# Editing a minibinder against Crocosphaera phosphate acetyltransferase

The target, phosphate acetyltransferase from Crocosphaera (possibly a single domain of it): MGKSTKELSASFYPHIEEIESQDKKMLIIEGTKIPLTYLIEDYYRLNQSVDAVIKKWEHLDPALIFSALAYYYDHISEVQKLLQKQKEATNQQIAKNLYPDLATYEYLQHQGELFDKMLPKLLLEYENYYVYFEEGKVLEYHADEEKLLDLVEKKYGLKPMFIEKVKKSDHV

The starting binder, 77 residues long: MRLSKRNPEDVKRILRRNPDEPVRVIILNRDGEVLDEYTAPGSKVAELLEDDDYELRAAGVDEENNGLLVVLVRRRR

Folding the sequences together gives this model.
Amino acid sequence: MGKSTKELSASFYPHIEEIESQDKKMLIIEGTKIPLTYLIEDYYRLNQSVDAVIKKWEHLDPALIFSALAYYYDHISEVQKLLQKQKEATNQQIAKNLYPDLATYEYLQHQGELFDKMLPKLLLEYENYYVYFEEGKVLEYHADEEKLLDLVEKKYGLKPMFIEKVKKSDHV
Amino acid sequence: MRLSKRNPEDVKRILRRNPDEPVRVIILNRDGEVLDEYTAPGSKVAELLEDDDYELRAAGVDEENNGLLVVLVRRRR
């Protein structure tokens, strides 16, 4: 008596793994972080050219790409539904302006740009110290990073903080 | 929560050190509308960040797909 379930169908395709994250099942390419849907999306974006997908992902074994395509053509309706959900999730993130820590990233990017601009001046006073830097000011500093983190967390609470060691830049 | 490197040059450096890492790319116009969305290897996204037509808006981890995410805004032509 054979057993065939949705959870077992991925095991019949070399290089396709089913994983579970946050009560959500997804199919990924074995040994990678790439969802199967990403390769199928690229296949269509590149005019259904497997050679173009292989060239774009030149470090992937082509067998991984062919396994993804084999799965897709055996489960077209299922995979197309997954592709639609992927697109809807992106639209919802944009509508809510909820990219991963976007506001935090933009805040820290801004502080880092100011820090780099002011680095020559910072080196005069703080060379080899860790600093908590915000809007052109050093709010706290310490030679030991862990002690600085303990100090600033106690004094300022939980919030985004730009903390960096003041040292001469490595230029490229 | 803390980040040690925060500018476009730091993001490019991370991507170059992880050239095979899948990166989700979202390209917006200046009004915030999606012009394009796709996935590419880190090396190709690093090359995209060298293109003056694009400005880095955000970078981080896409918690839904457990991978890197880069959001770009296309500059005016």

The binder lays two strands and their neighboring loops against a largely helical site. There the target offers nonpolar surface at I34, Y38, W57 and I94, among the charged side chains of K33, E41, R45 and K56.

All structures and binding outcomes here are a model's predictions, not measurements. Each design makes one edit to the template, the best binder so far, and is compared with it.

## R57→Y

Binder R57, in the third strand, only grazes target L102 and Y105. Tyrosine is predicted to be harmless here, with no clear gain. The binder shifts, but the ring finds no lasting partner, and the template stays.

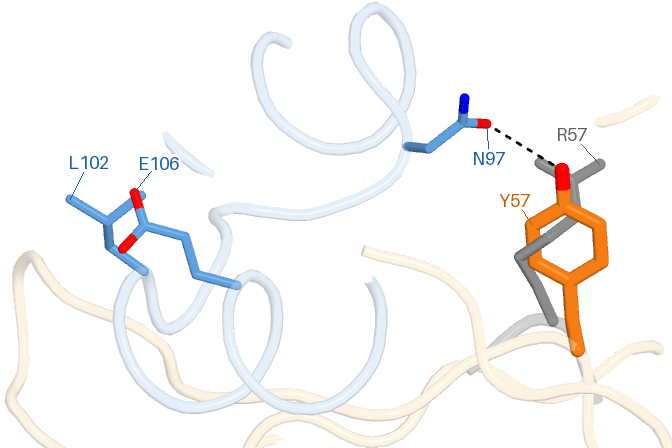
R57→Y near target N97, L102 and E106, with the old side chain gray, the new one orange and target residues blue. Throughout, dashed lines are the polar contacts of just the one model drawn; the text goes by what most predictions agree on, which may be fewer bonds.

## D36→N

In the second strand, binder D36 forms a salt bridge with target R45. The edit to asparagine is expected to hurt, and the model cannot place this design with confidence. Asparagine keeps the size of aspartate but removes its charge, so the ion pair is probably what matters.

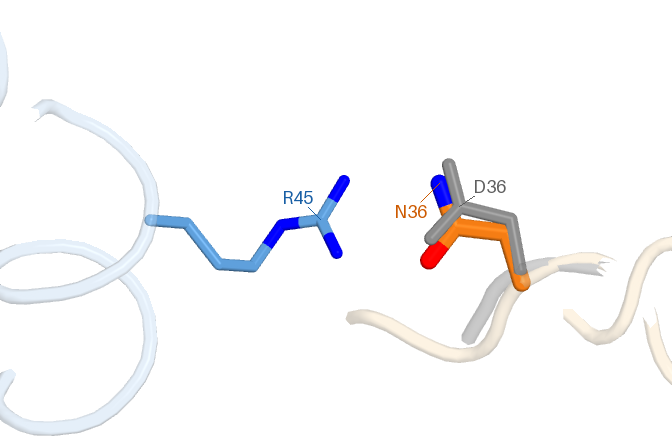
D36→N, laid onto the earlier pose, beside target R45.

## P22→V

Binder P22, in the first strand, rests against target K33, I34 and W57. Valine is predicted to be harmful. No reliable pose emerges to explain why, though proline's compact ring and restricted backbone may both be hard to replace.

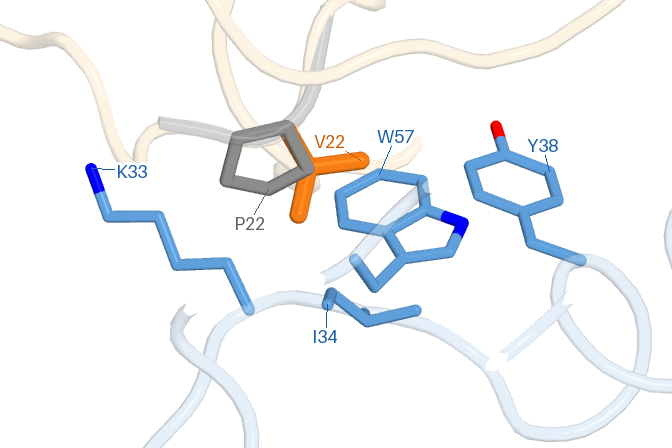
P22→V, laid onto the earlier pose, among target K33, I34, Y38 and W57.

## N65→V

The binder's loop residue N65 lies against target Y38 and hydrogen-bonds to it. With valine, predicted binding hardly changes. In a shifted pose, V65 touches target P35 and Y38, perhaps making up for the lost bond with nonpolar contact. The edit is not kept.

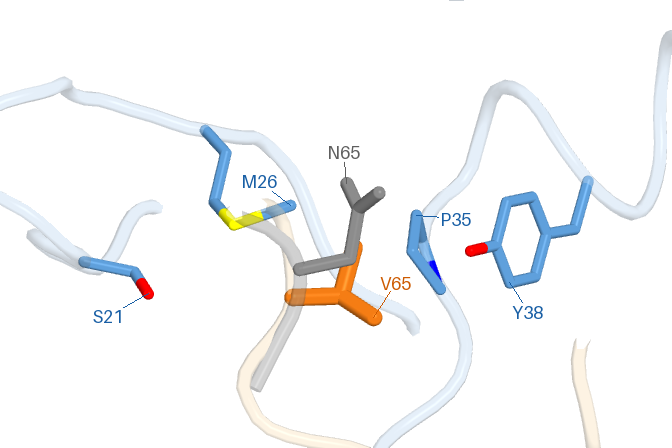
N65→V with target S21, M26, P35 and Y38.

## R2→K

Near the binder's N-terminus, R2 has no persistent contact with the target. Lysine is expected neither to help nor to hurt. It preserves the charge and also lacks a partner, and although the pose moves, the template is unchanged.

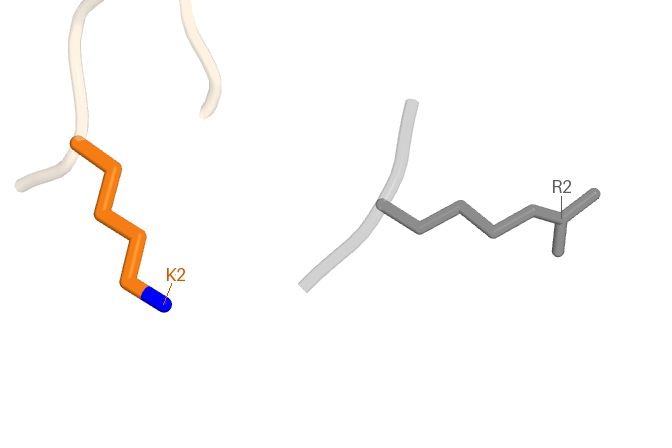
R2→K, with no target residue near enough to draw.

## T39→S

Binder T39, in the second strand, touches target Y38 and W57 while its backbone hydrogen-bonds to target K56. Serine is predicted to be very helpful, and this design becomes the template.

S39 keeps the backbone bond and the contact with target Y38, and as the binder resettles, its R24 reaches target Q86. Serine is threonine without a methyl group, so a plausible reading is that the smaller side chain lets the strand seat better.

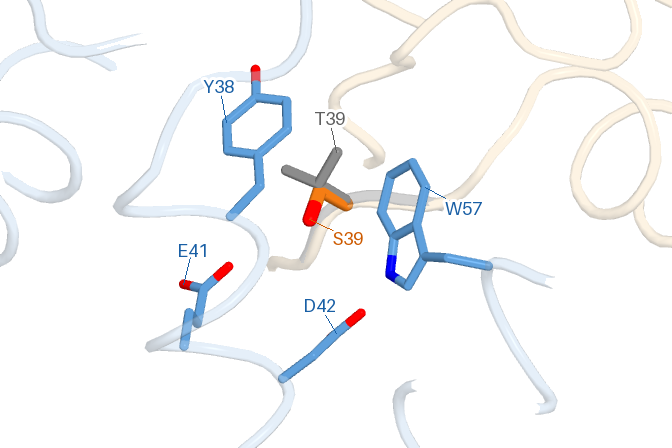
T39→S with target Y38, E41, D42 and W57.

## R76→H

Binder R76, next to the C-terminus, makes no steady contact in this template. Histidine is predicted to be harmless but no improvement, and is not adopted. It too stays unengaged, while elsewhere binder N66 picks up target M26.

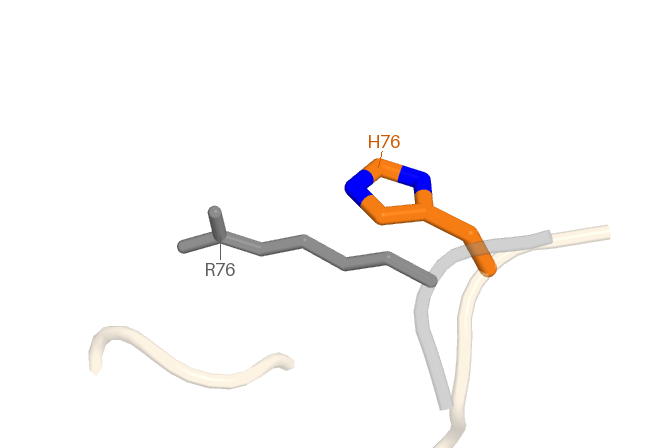
R76→H, with no target residue within drawing range.

## S39→L

Binder S39 sits against target Y38, with its backbone bonded to target K56. Leucine is expected to hurt badly.

L39 keeps both interactions and also meets target E41, but the binder moves. Its R24 leaves target Y38 and Q86, its D20 loses a hydrogen bond to target H59, and its E37 approaches the like charge of target E41. Serine, threonine and leucine fare worse in order of increasing size, which suggests that room is limited.

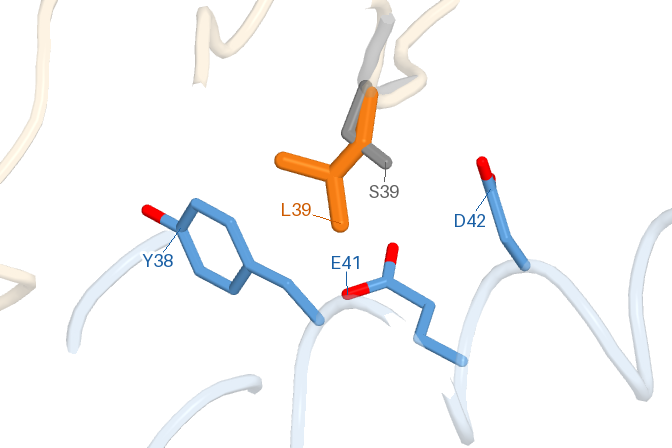
S39→L with target Y38, E41 and D42.

## D62→N

In the third strand, binder D62 just brushes target Y38 and Q93. The edit to asparagine is predicted to be helpful and is carried forward.

N62 hydrogen-bonds to target Y38, and binder N18 and E21 gain bonds to target Q109 and Y105. An amide can both donate and accept hydrogen bonds, and it is cheaper to bury than a carboxylate, which may suit these uncharged neighbors.

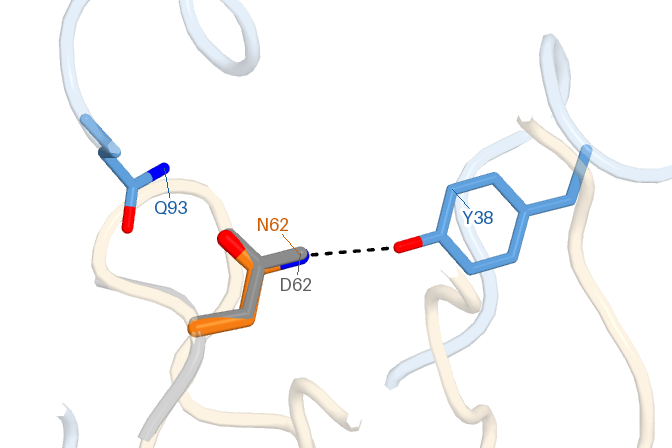
D62→N with target Y38 and Q93.

## L69→F

Binder L69, in the fourth strand, leans on target P100. Phenylalanine is predicted to be very harmful.

The ring only skims target Q93 and L98. The pose changes, binder I14 parts from target L102, and the newly gained bonds of binder N18 and E21 disappear. The larger, more rigid side chain probably cannot fit where leucine does.

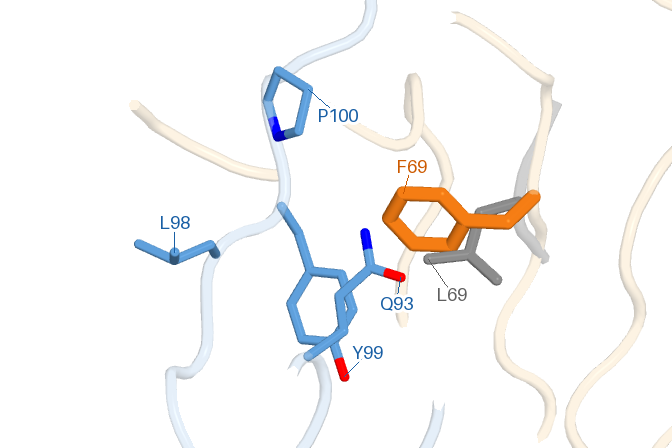
L69→F with target Q93, L98, Y99 and P100.

## D31→S

The binder's loop residue D31 has no regular partner on the target. Serine is expected to help, and the design becomes the new template.

S31 lies against target F162 and hydrogen-bonds to the backbone of target I163. The binder repositions, bringing its L3 onto target I94, N97 and L98 while its I14 and N18 give up contacts. A small, neutral hydroxyl may approach this target strand more easily than a carboxylate, though the gain could also come from the wider rearrangement.

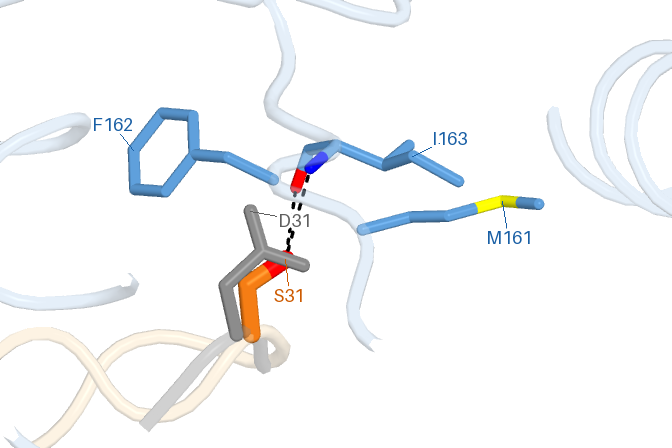
D31→S with target M161, F162 and I163.

## L3→Y

Binder L3 now nestles against target I94, N97 and L98. Putting tyrosine in this loop is predicted to be harmful.

Y3 meets target Y99 instead. In the altered pose, binder S31 loses both its interactions and binder R30 loses a salt bridge with target E145. The patch seems to suit leucine better than a long ring with a polar tip.

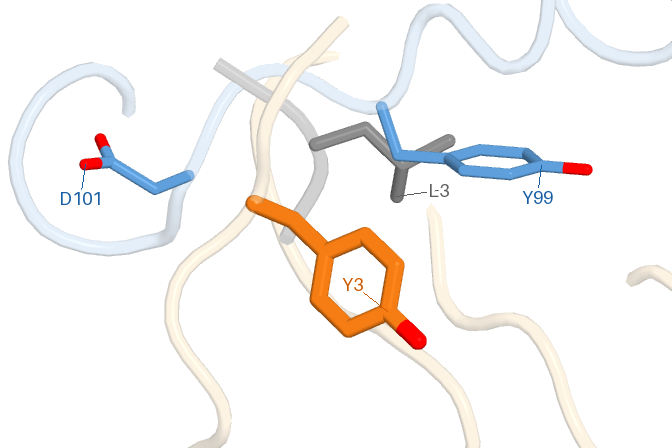
L3→Y with target Y99 and D101.

## E63→Q

Binder E63, in a loop, touches target Q93 and makes backbone hydrogen bonds to target Q22 and Q93. The edit to glutamine is expected to hurt.

Q63 holds on to target Q93 but not Q22, and a shift pulls binder L3 off its patch. Since the shape barely changes, the charge may help maintain the pose, although no salt bridge accounts for this.

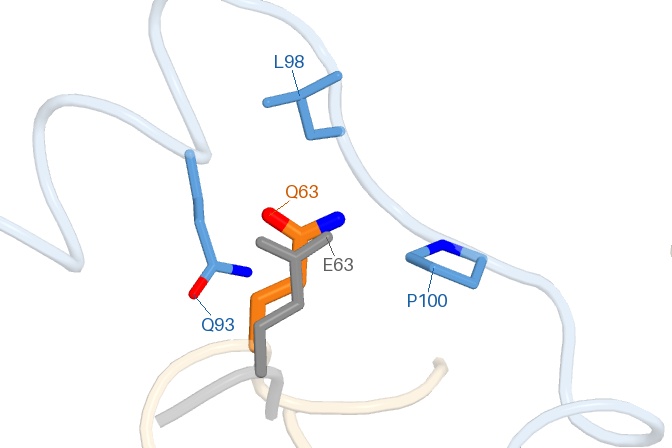
E63→Q with target Q93, L98 and P100.

## E64→A

Next along the loop, binder E64 contacts target M26 and bonds through its backbone to target S21. Alanine is predicted to be harmless, leaving the template as it is.

A64 only just reaches target M26 and A89. Binder E63 loses its bond to target Q22, and binder N65 and N66 also shed contacts, so these interactions appear dispensable.

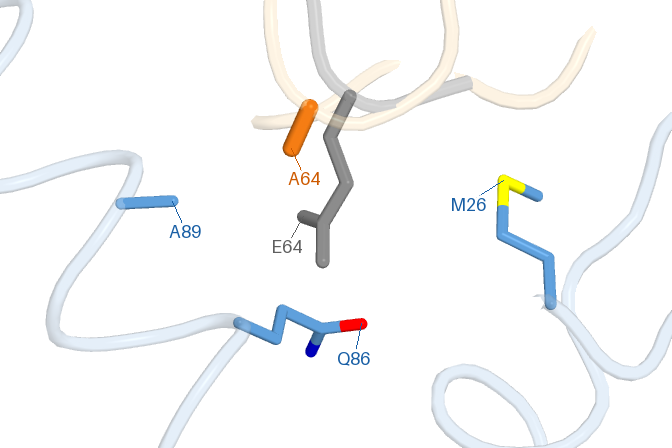
E64→A with target M26, Q86 and A89.

## E63→M

This edit returns to binder E63, with its backbone bonds to target Q22 and Q93. Methionine is predicted to be harmful.

M63 adds contact with target P100, but, as with glutamine, the Q22 bond goes and binder L3 is displaced. That bond is lost without penalty in E64→A, so the likelier cost is the change of pose that accompanies both neutral replacements.

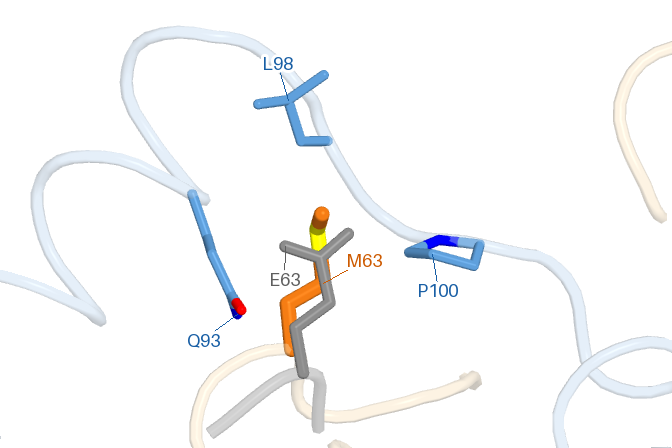
E63→M with target Q93, L98 and P100.

## P22→D

In the current template, binder P22 fits against target K33, I34 and Y38. Aspartate is expected to hurt severely, and the design yields no trustworthy pose. Despite the nearby lysine, a charge is probably a poor substitute for proline's ring on this mostly nonpolar surface.

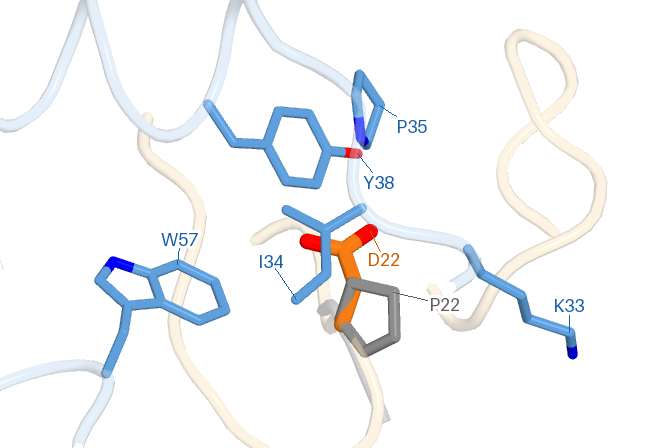
P22→D, laid onto the earlier pose, among target K33, I34, P35, Y38 and W57.

## P22→F

Phenylalanine next replaces binder P22 against target K33, I34 and Y38. The edit is predicted to be very harmful.

F22 extends to target P35 and W57, but binder P41 and K44 lose target K56, binder A58 loses target L98, and binder E37 nears target E41. The bulk may pry neighboring contacts apart. Since valine and aspartate also fare poorly, proline's particular shape seems to matter more than hydrophobicity alone.

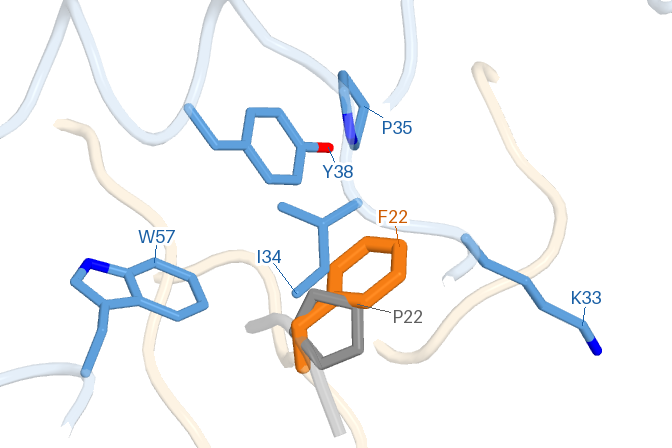
P22→F with target K33, I34, P35, Y38 and W57.

## Y38→D

The binder's own Y38, in the second strand, lies against target R45. Aspartate is expected to hurt.

D38 forms salt bridges with target R45 and K56, but it also sits close to the acidic target D42. Binder E37, A58 and V61 lose contacts with target T90, L98 and Q93, respectively. Repulsion and the loss of the ring probably outweigh the new ion pairs.

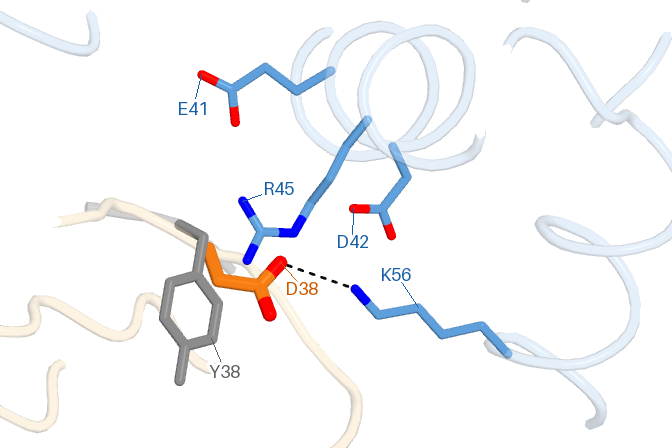
Y38→D with target E41, D42, R45 and K56.

## The final design

The best design carries T39→S, D62→N and D31→S. It is predicted to bind far better than the starting binder, and its interface is modelled with confidence.

Its sequence is: MRLSKRNPEDVKRILRRNPDEPVRVIILNRSGEVLDEYSAPGSKVAELLEDDDYELRAAGVNEENNGLLVVLVRRRR

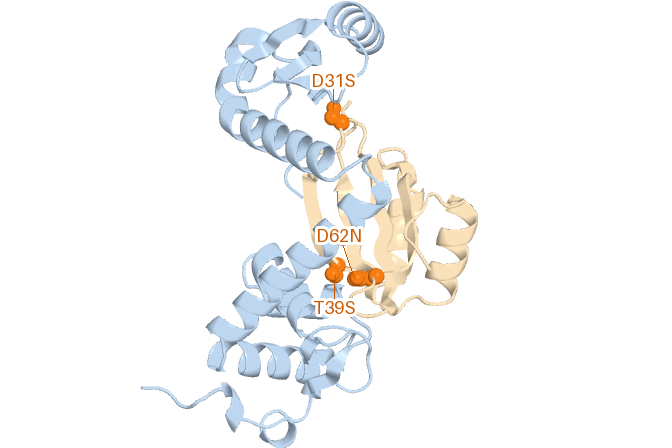
The final complex, with the target pale blue, the binder pale orange and side chains that differ from the start as orange spheres.

## What this target wants from a binder

Around target Y38, the predictions favor a close fit: proline at binder position 22, a small serine at 39 and a hydrogen-bonding asparagine at 62. At target R45, they favor aspartate at binder position 36 and tyrosine at 38.

Along the target's stretch from Q93 to L98, they prefer leucine at binder positions 3 and 69, and glutamate at 63. A serine at binder position 31 extends the modelled interface to target F162 and I163. Binder positions 2, 57, 64, 65 and 76 tolerate the single edits tried, each in the template of the time.

The predictions disfavor aromatic rings at binder positions 3, 22 and 69, bulk at 39, loss of charge at 36 or 63, and an acid at 22 or 38. More contact at the edited residue is no assurance of better predicted binding, because it can come at the expense of contacts elsewhere.